# Shaping a minibinder for a Pseudomonas DUF6957 domain-containing protein

Target sequence: MNLAGLVELLSGGERLPGCELAHSDAVALVGFYFPGRAYCLVADWTVVDIAVSPRQLKAVVRRGVTPTLVNALCVIHDSKGRFPRGHWVRTSLGVSFTHDCLFETKNTVYVLMGPGRRVRTDLDVAQSLY

Starting binder, 71 residues: MRQVRDRILEITDEQLALLLRFLRNRGYLARVIYLRPGPGDKRVYRVTAYDDPNAPRSQRARRFDYSELFQ

This is the structural model for those sequences.
């Protein structure tokens, strides 16, 4: 566990606006671009870019993902009831990140509601999120 | 109860509160010792984290380890 890295991850990085729509409009947005997909609206989110070597990048691309995840402090609404409202969520690695707020993983599209942050960090710091 | 990390951190009280809330959410116990003032609104703390074996299993089940994906 990297306590200093966690402090920076939890409090630093670049601020981003996220999805500025009302919740019902955000649901319509994700339903339009990802019809039939499970989705989860989250608040107080951080997009975490993991610093990787070219070899590591090749490994994640081979598995159909990117070296990026989202840590969110507050679930607003999960379309499948899997994540209780108000809980923390740490996503699996992302497949895509579009429209400045739609963070797609293999199982779920996370809608990043309201202001959040984007941080670049090392793997050991990202692993400390759990 | 086992100690899993011990660090001296130069951080604000807000940053300390975020760290302690995160550790508690993940099933860790933390001890904080104030050591000395730092620059501006920062202070120097010693933070010690312990693994709490009584932590709820659901908190641990949210854990995942990406290291195998990068090997």
């Amino acid at each position: 566990m990297n306590l200093a890295g966690l402090v920076e991850l939890l409090s630093g990085g670049e601020r981003l606006p996220g999805c500025e729509l009302a919740h019902s409009d955000a649901v319509a947005l994700v339903g339009f671009y990802f019809p039939g997909r499970a989705y989860c609206l989250v608040a107080d989110w951080t997009v975490v870019d993991i610093a990787v070597s070219p070899r590591q990048l090749k490994a994640v691309v081979r598995r159909g993902v990117t070296p990026t995840l989202v840590n969110a402090l507050c679930v607003i609404h999960d379309s499948k009831g899997r994540f209780p409202r108000g809980h923390w969520v740490r996503t699996s690695l992302g497949v895509s990140f579009t429209h400045d707020c739609l963070f797609e993983t293999k199982n779920t599209v996370y809608v990043l509601m309201g202001p959040g942050r984007r941080v670049r960090t090392d793997l050991d710091v990202a692993q400390s999120l759990y | 109860m086992r100690q899993v990390r011990d660090r001296i951190l130069e951080i604000t009280d807000e940053q300390l509160a975020l760290l302690l809330r995160f550790l508690r959410n993940r099933g860790y116990l933390a001890r904080v010792i104030y050591l000395r003032p730092g620059p501006g609104d920062k202070r120097v703390y010693r933070v010690t984290a312990y693994d709490d074996p009584n932590a709820p299993r659901s908190q641990r089940a949210r854990r995942f380890d990406y290291s195998e994906l990068f090997q």

The site takes in the target's largely hydrophobic N-terminal stretch, from Met1 to Ser11, a region around Trp88 and Arg90, and the C-terminal residues from Leu123 to Tyr130. All structures and binding effects here come from computation rather than experiment.

Each round alters the working design, meaning the best so far. Substitutions carry forward only where stated.

## Round 1

Problem: Do glutamate in place of Arg7 and lysine in place of Phe64 affect binding?

Solution: They seem to: predicted binding improves, and both carry forward. On the binder's first strand, Glu7 keeps arginine's contact with target Leu3 and adds hydrogen bonds to the backbone of Leu3 and Ala4. A carboxylate suits the exposed amides at a helix's start. In a binder loop, Lys64 gives up phenylalanine's packing against target Arg90, Thr91 and Ser92. Neither substitution can be credited alone.

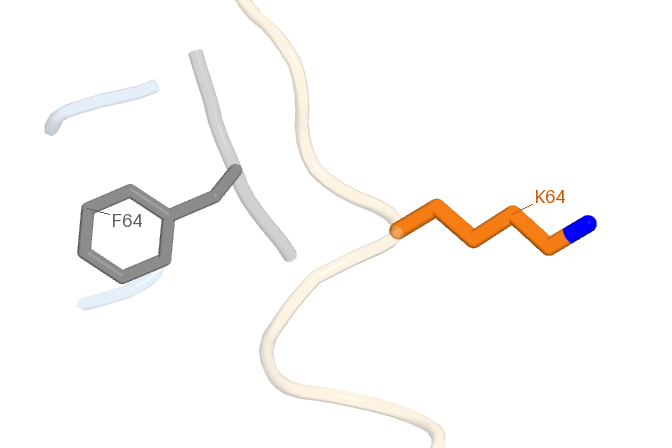
Lysine in place of Phe64, with the old binder overlaid on the new pose (old side chain gray, new orange) and no target residue, otherwise blue, near enough to draw. Throughout, dashed lines are the polar contacts of just the one model drawn; the text counts only contacts that most of the models share.

## Round 2

Problem: Would leucine in place of Ile11 be a step backward?

Solution: Yes, predicted binding worsens. Either side chain rests against target Val7, so the contacts leave this unexplained. Possibly the binder's first strand prefers the β-branched isoleucine.

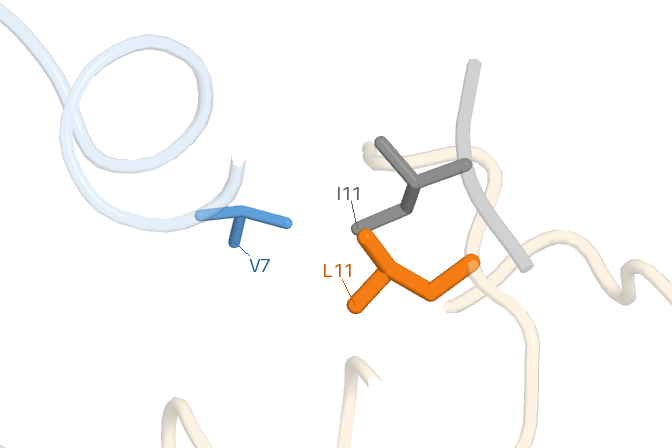
Leucine in place of Ile11, beside target Val7.

## Round 3

Problem: Would a variant with histidine in place of Leu23 outcompete the working design?

Solution: No, it is predicted to lose by a wide margin. Leu23, on the binder's first helix, lies against target Met1 and Leu3. With histidine, the binder cannot be placed reliably on the target. A polar ring plausibly suits this greasy patch poorly.

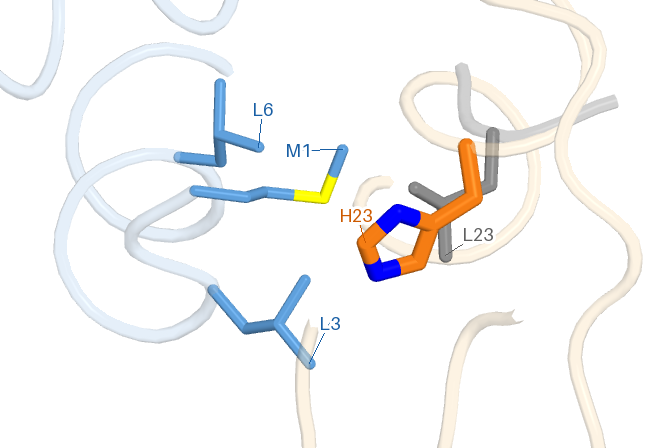
Histidine in place of Leu23, overlaid on the earlier pose, with target Met1, Leu3 and Leu6.

## Round 4

Problem: Does valine in place of Tyr28 affect binding?

Solution: It doesn't appear to in the model. This loop position loses its contact with target Met1, while gains elsewhere, including a hydrogen bond from binder Asp65 to target Gln127, may compensate.

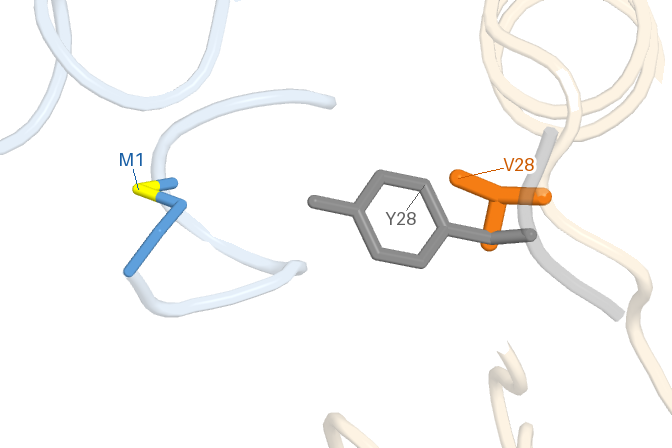
Valine in place of Tyr28, with target Met1.

## Round 5

Problem: Would lysine in place of Phe70 set the binder back?

Solution: No, the prediction is more like standing still. Phenylalanine, on the binder's second helix, touches target Leu123, whereas lysine finds no lasting partner. That contact seems to contribute little in this design.

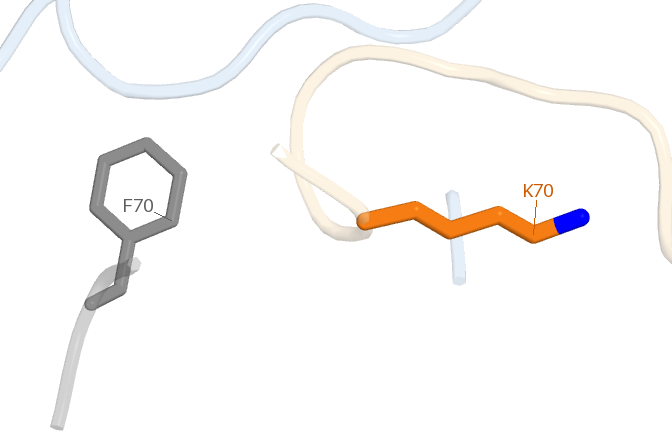
Lysine in place of Phe70, with the old binder overlaid on the new pose and no target residue near enough to draw.

## Round 6

Problem: Would alanine in place of Glu68 beat the working design?

Solution: Plausibly not; they look evenly matched in the model. Either residue on the binder's second helix only grazes target Arg63, so removing the charge presumably sacrifices little.

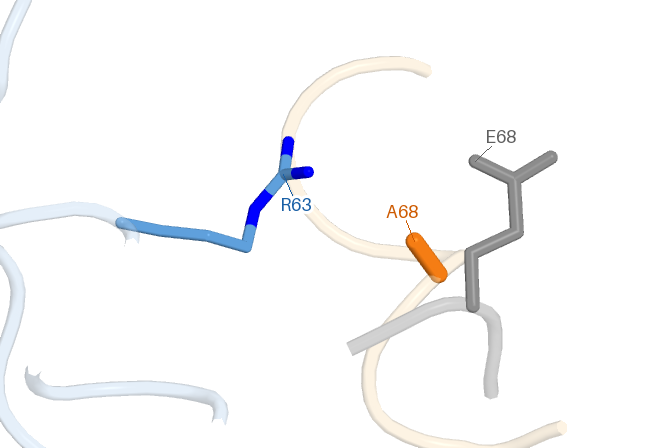
Alanine in place of Glu68, near target Arg63.

## Round 7

Problem: Does isoleucine in place of Arg26 affect binding?

Solution: It seems to: predicted binding weakens. From the binder's first helix, arginine hydrogen-bonds to target Asn71 and the Leu129 backbone while leaning on Trp88. Isoleucine keeps only the Trp88 contact. The lost bonds apparently outweigh any relief from removing a positive charge near target Arg90.

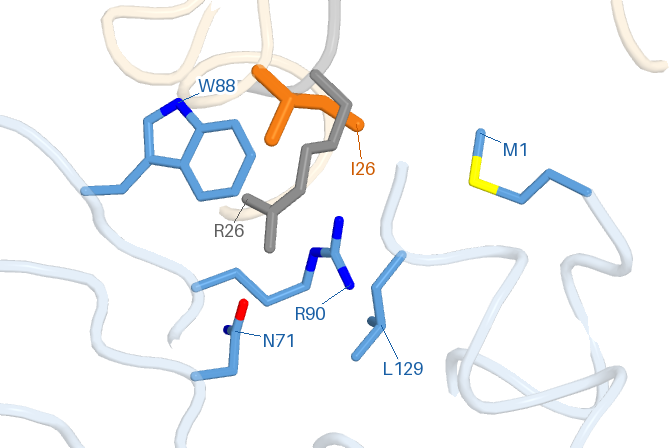
Isoleucine in place of Arg26, with target Asn71, Trp88, Arg90 and Leu129.

## Round 8

Problem: Would leucine in place of Val47 and tryptophan in place of binder Arg63 be a step backward?

Solution: Yes, predicted binding worsens sharply. On the binder's third strand, Leu47 only brushes target Leu3, where valine sits snugly. In the loop, Trp63 packs against target Leu69 and Tyr130, where arginine merely skims Tyr130. Binder Glu7 also loses its hydrogen bonds to the target backbone. Disruption around target Leu3 is plausible, but neither substitution can be blamed alone.

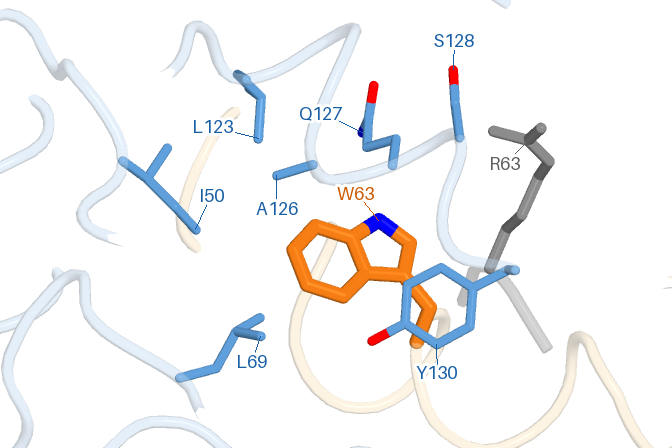
Tryptophan in place of binder Arg63, with target residues including Leu69 and Tyr130.

## Round 9

Problem: Would a variant with alanine in place of Arg5 outcompete the working design?

Solution: Yes, it is predicted to, and alanine carries forward. This first-strand position loses a hydrogen bond to the target's Met1 backbone but still touches Met1 and Leu3. Binder Val4 now meets Met1 too, and binder Tyr28 bonds to the target's Tyr130 backbone. A small side chain may let the strand settle more comfortably.

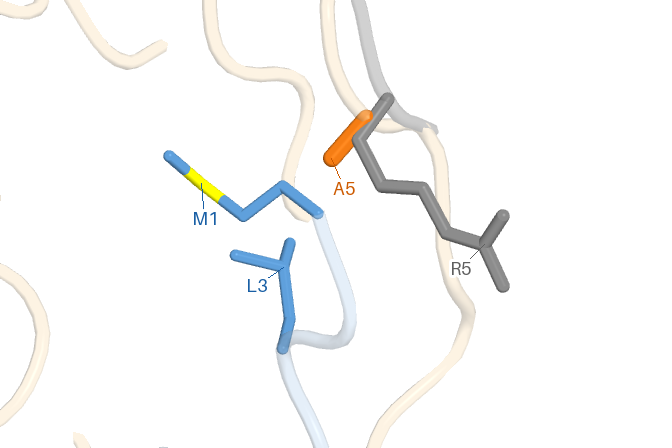
Alanine in place of Arg5, beside target Met1 and Leu3.

## Round 10

Problem: Does valine in place of Tyr66 affect binding?

Solution: It seems to: predicted binding improves greatly, and valine joins the working design. Tyrosine, on the binder's second helix, touches target Leu69 and Tyr130 and hydrogen-bonds to Arg90 and the Thr91 backbone. Valine instead nestles among target Leu123, Gln127 and Tyr130, its backbone bonding to Gln127.

Farther away, binder Asn25 gains a hydrogen bond to the target's Leu73 backbone and contact with Trp88. Although some other contacts disappear, the compact side chain may seat the whole binder better.

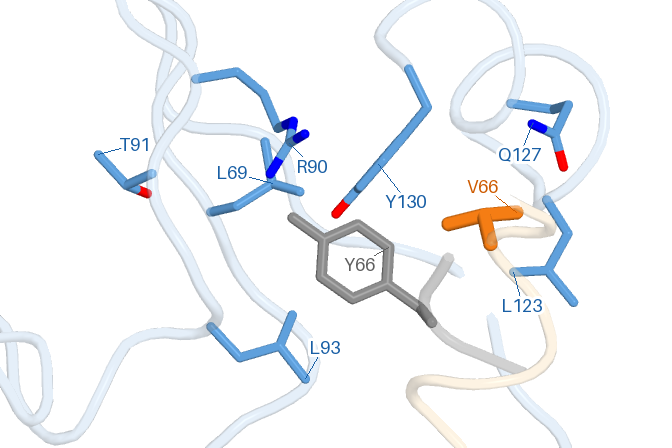
Valine in place of Tyr66, with target residues including Arg90, Leu123, Gln127 and Tyr130.

## Round 11

Problem: Would histidine in place of Asp65 be a step backward?

Solution: No, predicted binding holds about level. Both residues in this binder loop hardly reach target Gln127, suggesting that the negative charge is dispensable.

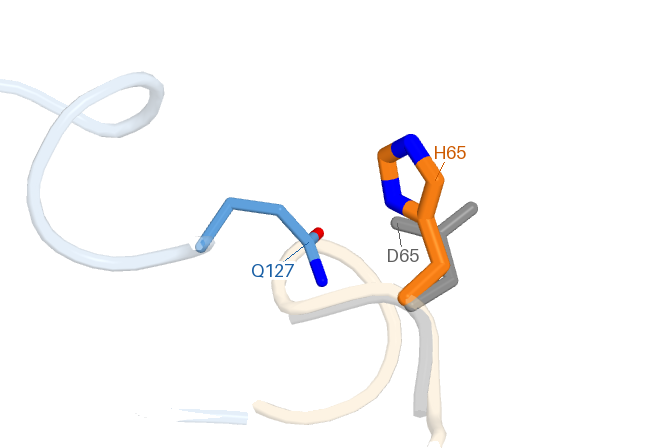
Histidine in place of Asp65, near target Gln127.

## Round 12

Problem: Would leucine in place of Asp65 beat the working design?

Solution: Plausibly not; the prediction is roughly a tie. Leucine likewise only skims target Gln127. Acidic, aromatic and aliphatic residues fare alike here, as befits a position at the interface's edge.

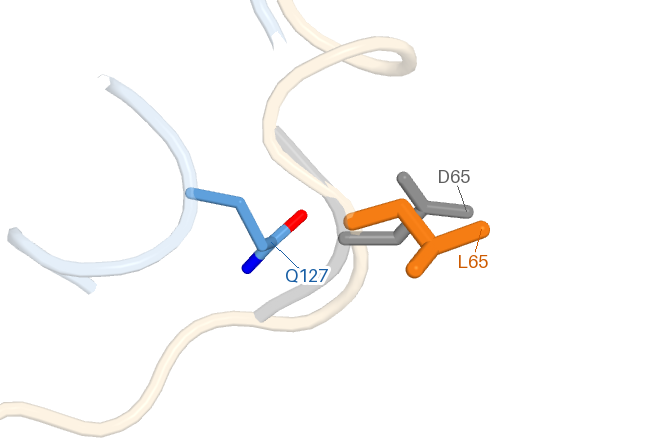
Leucine in place of Asp65, near target Gln127.

## Round 13

Problem: Does glycine in place of Val66 affect binding?

Solution: It seems to: modelled binding weakens. Valine's contacts with target Leu123, Gln127 and Tyr130 vanish, and glycine drifts to the fringe of target Ser92 and Asn107. Binder Asp65 finds new partners, but binder Asn25 loses its bond to target Leu73. Smallness alone appears insufficient: position 66 probably needs some nonpolar bulk, and glycine may also loosen the helix.

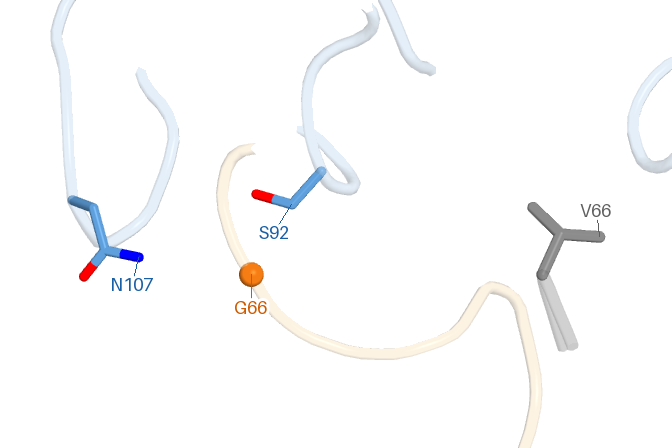
Glycine in place of Val66, with the old binder overlaid on the new pose, near target Ser92 and Asn107.

## Round 14

Problem: Would methionine in place of Leu18 and arginine in place of Val47 set the binder back?

Solution: Yes, predicted binding becomes much worse. First-helix position 18 still touches target Leu10 and Ser11, and position 47 still touches target Leu3, so the contacts don't explain the drop. A long, charged residue may fit poorly beside Leu3, though methionine could also be responsible.

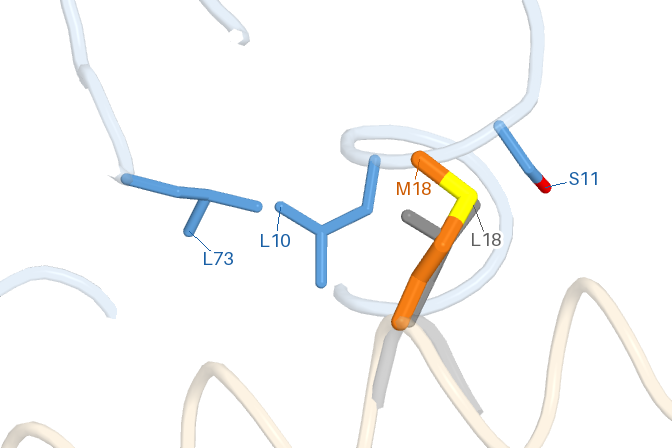
Methionine in place of Leu18, with target Leu10, Ser11 and Leu73.

## Round 15

Problem: Would a variant with tryptophan in place of binder Leu69 outcompete the working design?

Solution: No, it is expected to lose. This second-helix position keeps its backbone hydrogen bond to target Arg63 but trades packing against target Tyr130 for Arg63, Val65 and Leu93. Binder Asn25 loses its bond to target Leu73, suggesting that the large ring shifts the binder.

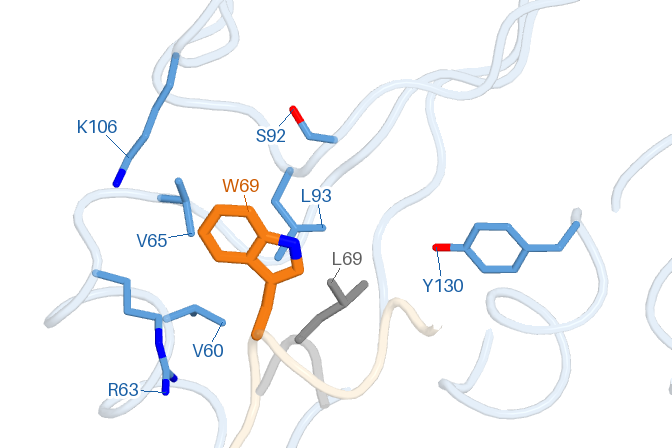
Tryptophan in place of binder Leu69, with target residues including Arg63, Val65, Leu93 and Tyr130.

## Round 16

Problem: Does tyrosine in place of Arg26 affect binding?

Solution: It seems to: computed binding weakens. Tyrosine preserves the bond to target Asn71 and contact with Trp88, but rests against Leu129 without bonding to its backbone. Isoleucine forfeits that same bond, which may explain why arginine outranks both.

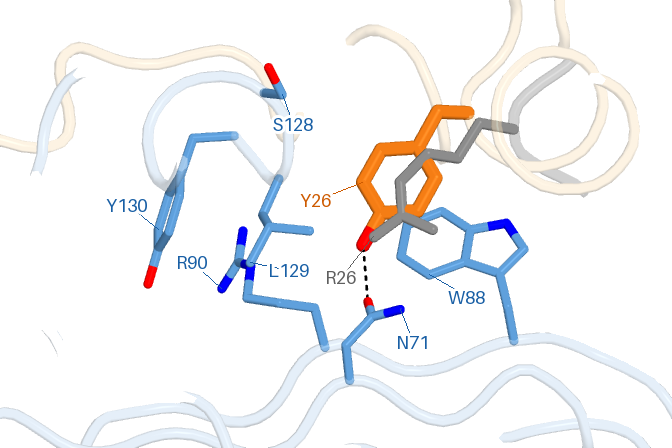
Tyrosine in place of Arg26, with target residues including Asn71, Trp88 and Leu129.

## What this target wants from a binder

The best design comes from round 10 and is predicted to bind far better than the start, with a confidently modelled interface. It carries Ala5, Glu7, Lys64 and Val66.

Final binder sequence: MRQVADEILEITDEQLALLLRFLRNRGYLARVIYLRPGPGDKRVYRVTAYDDPNAPRSQRARRKDVSELFQ

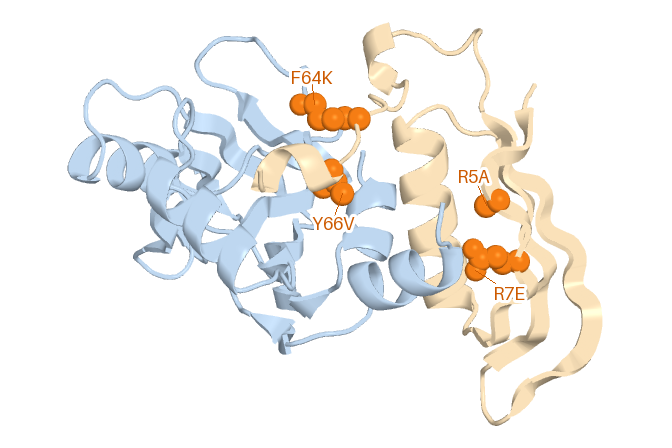
The final complex, with the target pale blue, the binder pale orange and side chains that differ from the start as orange spheres.

Around the target's N-terminal stretch, the predictions favor nonpolar binder residues of the proper shape: small Ala5, β-branched Ile11 and aliphatic Leu23. Binder Glu7 adds a carboxylate that caps the target helix, although its benefit is seen only together with Lys64. Keeping binder Val47 looks prudent, since both variants that enlarge it fare much worse, each alongside another substitution.

Near target Trp88, the predictions favor arginine at binder position 26, which reaches both target Asn71 and the Leu129 backbone. At the target's C-terminal end, they favor compact, hydrophobic valine at binder position 66 over tyrosine or glycine, and leucine over tryptophan at 69.

Binder positions 28, 65, 68 and 70 tolerate the substitutions tried, although Phe70 packs much more extensively in the final design and may be less forgiving there. Overall, the predictions argue against a polar ring at position 23, giving up arginine's hydrogen bonding at 26, and either overfilling or emptying position 66.